# Side-chain recognition between a minibinder and CsrA

The target, translational regulator CsrA from Spirochaetota: MLILSRKVNEKIMIGTDISISVIEIRGDQVKLGVEAPAAVKVYRQEVFDAIMRENRAAAESAPALPNLPLTKPEDPRGDKNHS

The starting design, a 94-residue helical minibinder: SREAAERAALAYLTYGILYGELEKAIEAASRVLSENGLDGEEFRRAARRIYRRAKNPLEFAEALLRYFRRNPDKFSEETIRRQERIVRILRENQ

Backbone model:
């Protein structure tokens, strides 16, 4: 696990295309800015988890689904057919 | 079986929203609808139009909800309610 210290207005770079900036620190809240290509989707963890929970319930109730790229990918950008 | 196909189609689209794979998700949803006696080709054309016009995942989800509401003879109330929940959850990301 990599741990980095950043002051307000400093960034972390992830590759060449993604950055996380510390915009403001106030009490127990940190305001973060994320810059990323349009293909990289960014969600709050609770939003991501709620969507995944909702989707899992639907998939379990469905008939046998085709084996498609909707199986859990390792990369947030998806498979090689990600467009 | 029809309702199960709708649930599967929606599950593909929602996964596509999360992972940025909507083109593949639309194809998968269209196929499962067709395999279960629904007009998957009409859905594919409508969903692709929505995909091209939407600026972000929330706009796509909202437009998809409108499409379902305009086609109540093709999509069940359960499908509409499920999409409403997805839209509500996505709005929390703002």

The site was a target helix bearing Phe48, Ile51, Met52, Glu54 and Asn55, flanked by a loop containing Tyr43 and Arg44 and a proline-rich stretch around Leu65 and Leu68. The binder met it mainly with its first and fifth helices.

All structures and binding outcomes here were computed, and none was measured experimentally. Each round modified the best design so far, and substitutions were kept only when predicted binding improved.

## Round 1: Leu18→Arg and Tyr19→Ala

With Leu18→Arg and Tyr19→Ala in place, predicted binding fell sharply. In the binder's first helix, Leu18 had nestled among the target's Tyr43, Phe48, Ile51 and Met52, while Tyr19 only grazed the site. The variant could not be placed reliably, plausibly because a charge suited that hydrophobic patch poorly.

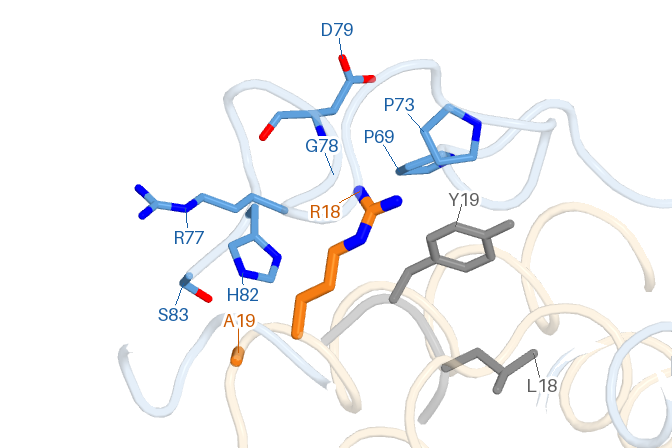
Leu18→Arg and Tyr19→Ala overlaid on the earlier pose, with old side chains gray, new ones orange and target residues, including Pro69 and Pro73, blue. Each close-up shows one of several predicted models, with close polar atoms joined by dashes; the text goes by what most predictions agree on, which may be fewer bonds.

## Round 2: Tyr15→Trp and Leu90→Phe

The computed affinity of the Tyr15→Trp, Leu90→Phe variant came out behind the starting design's. Binder Tyr15 had brushed target Asn55, and Leu90, in the fifth helix, had rested on the target's Tyr43 and Ile51. No dependable pose emerged; either larger ring may have crowded the interface.

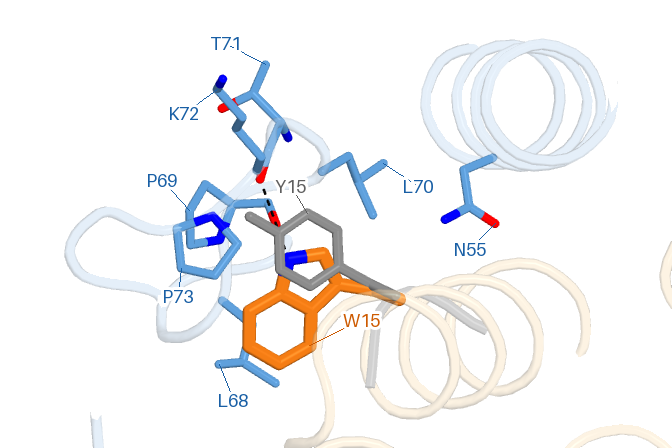
Tyr15→Trp with target Asn55, Leu68 and Pro69.

## Round 3: Lys24→Glu and Ile86→Phe

Our calculations indicated that Lys24→Glu with Ile86→Phe strongly disfavored complex formation. Lys24, in the binder's second helix, had touched target Pro69, and Ile86, in the fifth, had lain against target Ile51 and Glu54. With the new pose uncertain, charge reversal and added bulk both remained suspects.

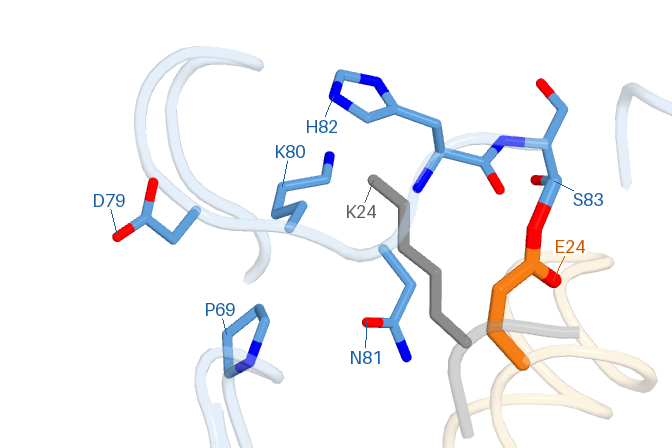
Lys24→Glu with target Pro69, Asp79 and Lys80.

## Round 4: Glu92→Arg

Glu92→Arg amounted to an upgrade in predicted binding and was carried forward. Near the end of the binder's fifth helix, both residues hydrogen-bonded through their backbone to target Arg44. Elsewhere, contacts with the target's Pro66 and Pro69 lapsed. These contacts did not explain the gain, although a positive charge may have suited nearby target Glu46.

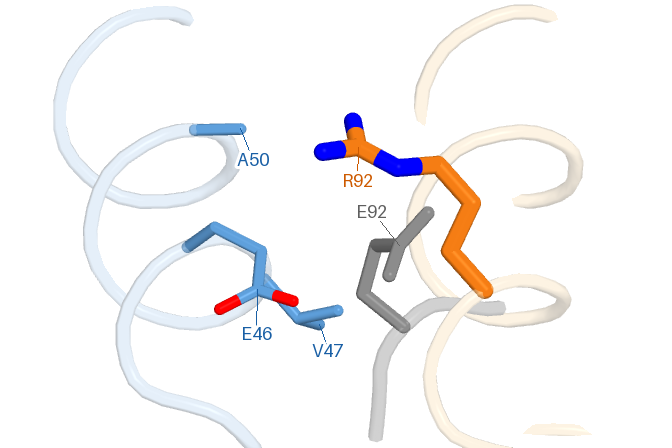
Glu92→Arg with target Glu46, Val47 and Ala50.

## Round 5: Tyr12→Met, Arg82→Asp and Arg85→Phe

Tyr12→Met, Arg82→Asp and Arg85→Phe were together predicted to be highly detrimental to binding. Binder Tyr12 had touched target Leu68 and hydrogen-bonded to the backbone of target Asn67. Both arginines had formed salt bridges from the fifth helix to target Glu54. Removing them and bringing in a like charge may explain why no convincing pose was found.

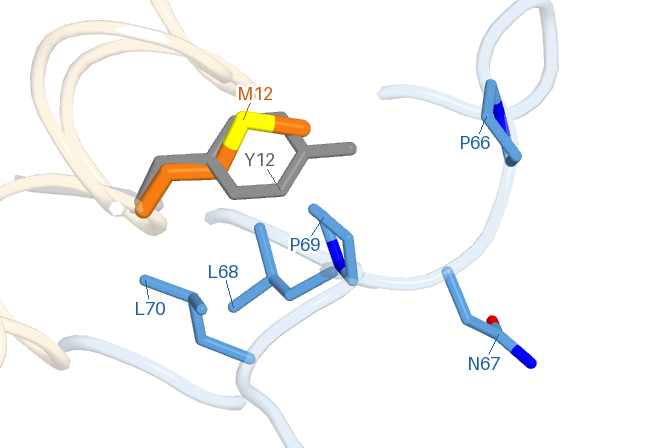
Tyr12→Met with target Pro66, Asn67 and Leu68.

## Round 6: Leu18→Phe

On this prediction, Leu18→Phe would make binding weaker. The ring reached the same target residues as leucine had: Tyr43, Phe48, Ile51 and Met52. Since this substitution stood alone and preserved hydrophobicity, the patch appeared to discriminate by shape, preferring a branched chain to a larger, flat ring.

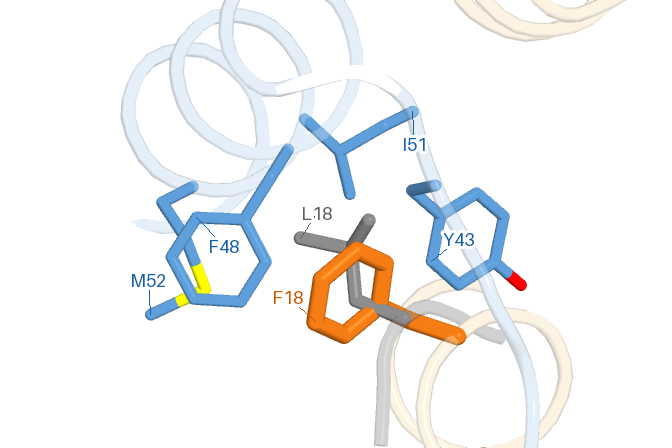
Leu18→Phe with target Tyr43, Phe48, Ile51 and Met52.

## Round 7: Glu21→Lys and Gln83→Thr

With Glu21→Lys and Gln83→Thr in place, predicted binding rose, and both were retained. Neither position, one in a binder loop and one in the fifth helix, touched the target consistently before or after. Binder Thr14 gained a hydrogen bond to target Asn55 and binder Tyr19 reached target Met52, while binder Ile86 left target Glu54. The benefit was presumably indirect and could not be assigned to either substitution.

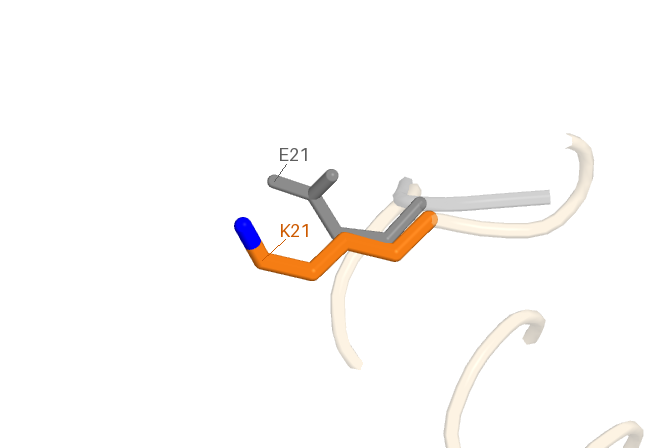
Glu21→Lys, with no target residue near enough to draw.

## Round 8: Tyr12→Ile and Tyr15→Leu

The modelled affinity of the Tyr12→Ile, Tyr15→Leu variant trailed that of the best design so far. Both binder tyrosines had leaned on target Pro69. Ile12 kept only the contact with target Pro66, and Leu15 turned to the target's Asn55 and Leu68. Aromatic rings stack well on proline, so losing that pairing may have mattered.

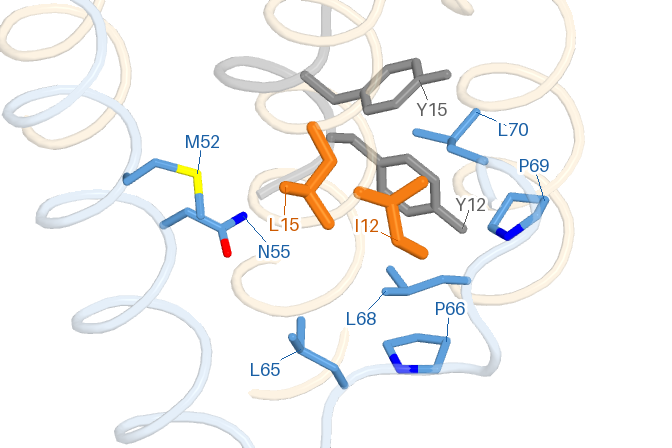
Tyr12→Ile and Tyr15→Leu with target Asn55, Pro66, Leu68 and Pro69.

## Round 9: Lys24→Glu

Our calculations indicated that Lys24→Glu was roughly neutral toward complex formation, and it was not kept. In this background, neither side chain made a lasting contact with the target. That cast suspicion on Ile86→Phe in round 3, though binder Lys24 had then still touched the target.

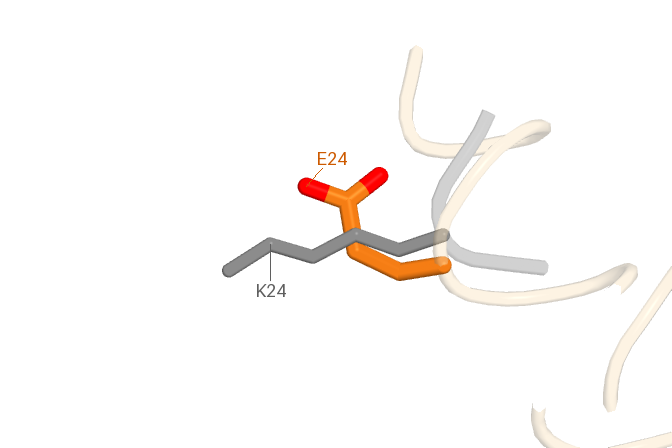
Lys24→Glu, with no target residue within drawing range.

## Round 10: Ala11→Leu, Tyr15→Arg and Ile89→Arg

Ala11→Leu, Tyr15→Arg and Ile89→Arg amounted to a downgrade in predicted binding. Binder Leu11 added packing on the target's Asn55 and Leu65 but lost Ala58. Arg15 traded the target's Pro69 for Asn55 and Leu68, and Arg89 kept the target's Ala50 and Ile51 but lost Val47. Charges beside these largely nonpolar surfaces may have been costly, as may the loss of binder Thr14's hydrogen bond.

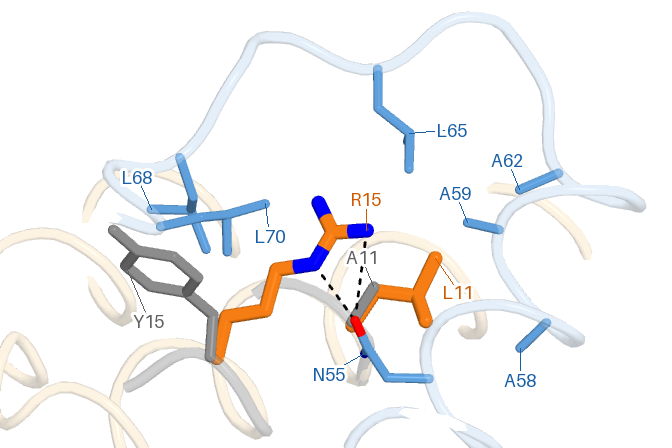
Ala11→Leu and Tyr15→Arg with target Asn55, Ala59, Leu65 and Leu68.

## Round 11: Ala8→Asn, Pro57→Leu and Arg82→Glu

Ala8→Asn, Pro57→Leu and Arg82→Glu were jointly predicted to be severely detrimental to binding. The original binder residues had touched the target's Leu65, Lys41 and Ala58, respectively, and the variant had no trustworthy pose. As in round 5, an acid at binder position 82 might have repelled target Glu54, but it was again one change among three.

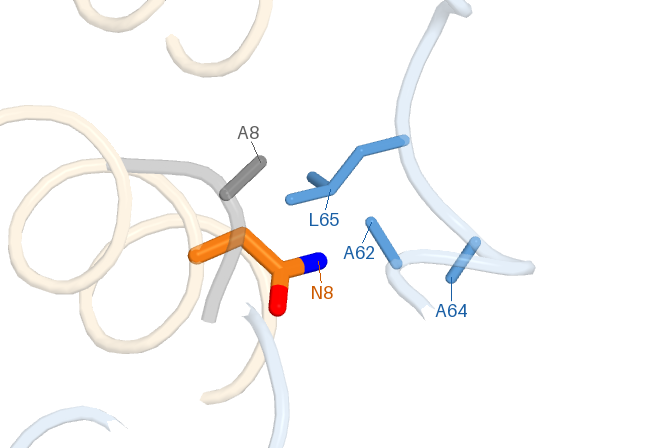
Ala8→Asn with target Ala62, Ala64 and Leu65.

## Round 12: Ala8→Ile, Ala11→Ser and Tyr12→Ile

On this prediction, Ala8→Ile, Ala11→Ser and Tyr12→Ile would weaken binding. Binder Ile8 extended from the target's Leu65 to Ala62 and Leu68, while Ile12 exchanged the target's Pro66 for Leu70. Ser11 kept the backbone hydrogen bond to target Asn55 but lost the packing on target Ala58 and Ala59, suggesting that this spot preferred a nonpolar partner.

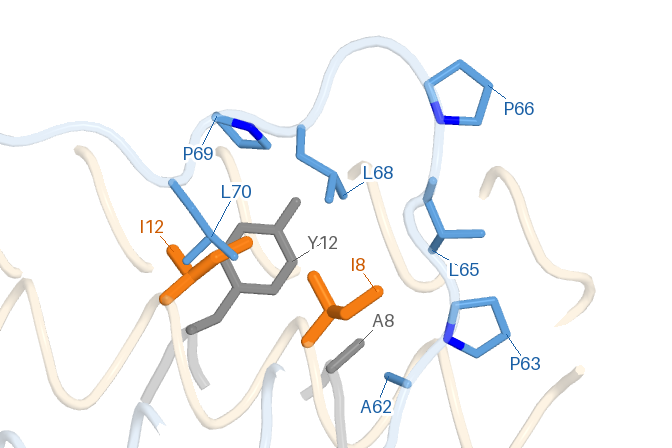
Ala8→Ile and Tyr12→Ile with target Ala62, Leu65, Leu68 and Leu70.

## Round 13: Leu90→Gln and Arg92→Ile

With Leu90→Gln and Arg92→Ile in place, predicted binding dropped steeply, and the pose became unreliable. The first put a polar amide where binder Leu90 had covered the target's Tyr43 and Ile51. The second removed the arginine gained in round 4, whose backbone bonded to target Arg44. Either could have been responsible.

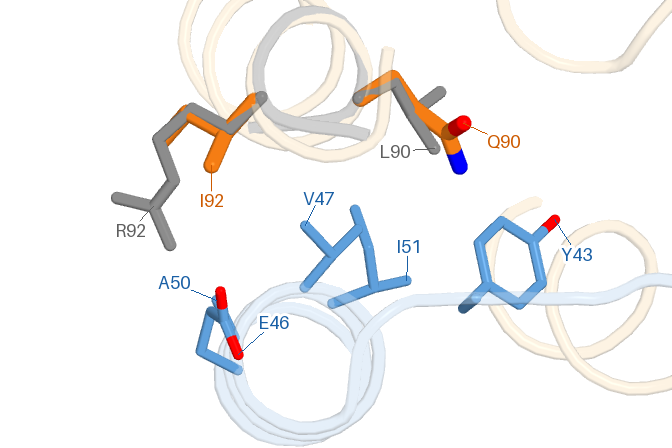
Leu90→Gln and Arg92→Ile overlaid on the earlier pose, with target Tyr43, Glu46 and Ile51.

## Round 14: Ala11→Ile, Thr14→Asn and Ile89→Leu

The computed affinity of the Ala11→Ile, Thr14→Asn, Ile89→Leu variant came out ahead, and it became the best design so far. Binder Ile11 preserved alanine's contacts and added packing on the target's Asn55 and Leu68. Asn14, like threonine, touched target Ile51 and hydrogen-bonded to target Asn55. Leu89 held the target's Ala50 and Ile51 but released Val47. Fuller packing at position 11 was a plausible cause, though never tested alone.

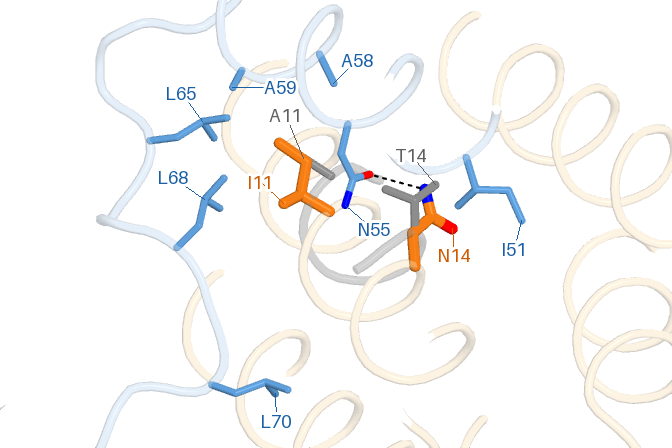
Ala11→Ile and Thr14→Asn with target Ile51, Asn55, Ala58, Ala59 and Leu68.

## Round 15: Ala8→Tyr and Asn14→Tyr

Our calculations indicated that Ala8→Tyr with Asn14→Tyr disfavored complex formation. Binder Tyr8 spread beyond the target's Leu65 to Ala62 and Leu68. Tyr14 still touched target Asn55 but lost the hydrogen bond to it and the contact with target Ile51. Broader packing at the edge apparently did not make up for those central losses.

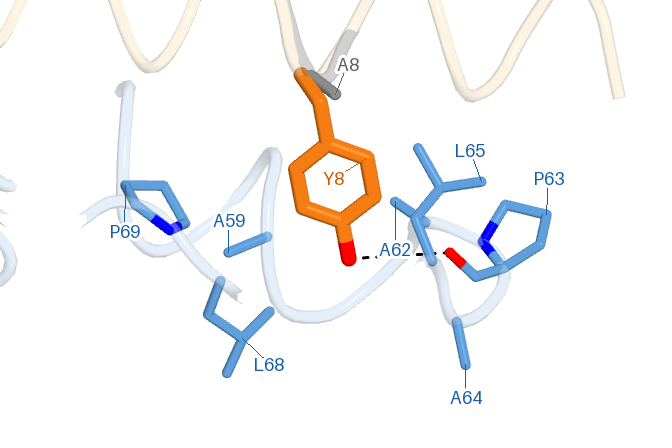
Ala8→Tyr with target Ala62, Leu65 and Leu68.

## Round 16: Leu18→Phe

In this background, Leu18→Phe was a major downgrade in predicted binding. The ring kept the target's Tyr43, Phe48 and Met52 but lost Ile51. Binder Asn14 also left target Ile51, and binder Ile11 lost its backbone bond to target Asn55, suggesting that the bulkier residue had displaced the first helix.

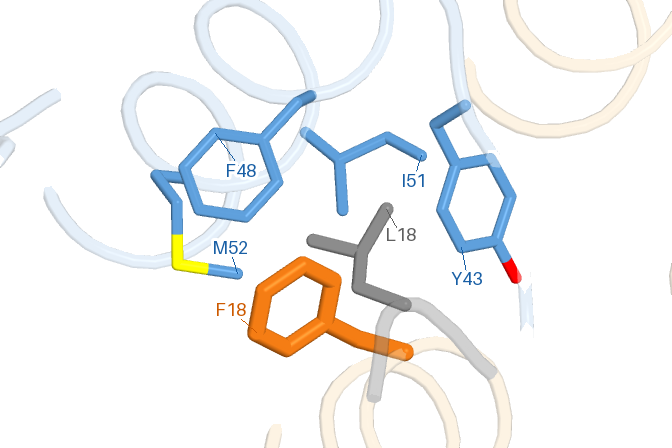
Leu18→Phe with target Tyr43, Phe48, Ile51 and Met52.

## Round 17: Ala4→Asp, Ile11→Phe and Gln94→Phe

Ala4→Asp, Ile11→Phe and Gln94→Phe were together predicted to be very detrimental to binding. Binder Asp4 settled on target Ala62, which alanine had only skimmed. Phe11 lost the target's Ala58 and Ala59, perhaps being too large to sit against them. At the binder's terminus, Phe94 touched target Tyr43, but glutamine's backbone bond to target Arg44 was gone.

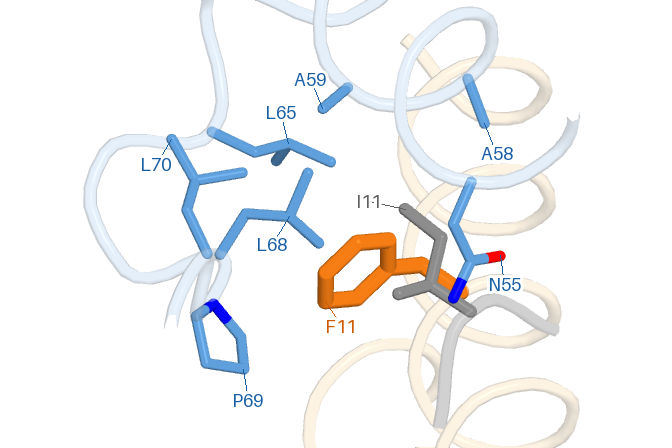
Ile11→Phe with target Asn55, Ala58, Ala59 and Leu68.

## Round 18: Leu18→Phe and Leu90→His

On this prediction, Leu18→Phe with Leu90→His would make binding much weaker. Both rings retained the leucines' target partners, including Tyr43 and Ile51, and Phe18 added a backbone hydrogen bond to target Tyr43. Yet binder Ile11 again lost its bond to target Asn55, and binder Asn14 left target Ile51. This echoed round 16, leaving histidine's share unclear.

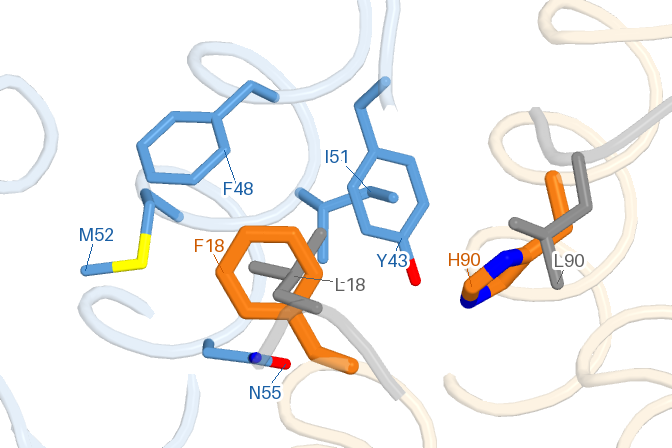
Leu18→Phe and Leu90→His with target Tyr43, Phe48, Ile51 and Asn55.

## The final design

The best design overall came from round 14: SREAAERAALIYLNYGILYGKLEKAIEAASRVLSENGLDGEEFRRAARRIYRRAKNPLEFAEALLRYFRRNPDKFSEETIRRTERIVRLLRRNQ

It carried Ala11→Ile, Thr14→Asn, Glu21→Lys, Gln83→Thr, Ile89→Leu and Glu92→Arg. Its modelled interface was confident, and its predicted binding far exceeded the starting design's.

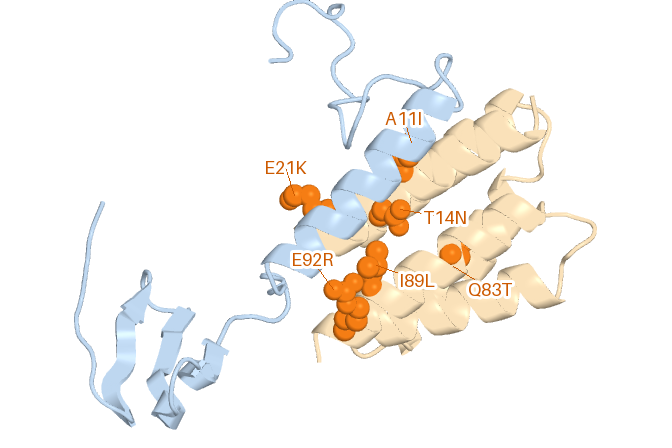
The final complex, with the target pale blue, the binder pale orange and the substituted side chains as orange spheres.

## What the target wants from a binder

The predictions favored branched aliphatic side chains around target Ile51, supplied by binder Leu18, Ile86, Leu89 and Leu90. The evidence was clearest for Leu18, where even phenylalanine alone lowered predicted binding. Along the first helix, they favored isoleucine at 11, against the target's Ala58 and Ala59, and a small hydrogen-bonding residue at 14, facing target Asn55. Tyrosines at 12 and 15 were best retained, although these preferences rested on combined substitutions.

Along the fifth helix, the predictions favored arginine at 92 and keeping Arg82 and Arg85, the latter paired with target Glu54. Binder Ile17 and residues 92 to 94 secured the target's Val42–Arg44 loop through hydrogen bonds involving backbone atoms.

The changes to avoid, by these calculations, were rings at binder positions 11, 14, 18, 86 and 90, polar groups in the hydrophobic center, and acids at 82. Extra contacts alone were a poor guide: larger residues at binder position 8, and a restored salt bridge from binder Arg82, repeatedly appeared in variants predicted to bind less well.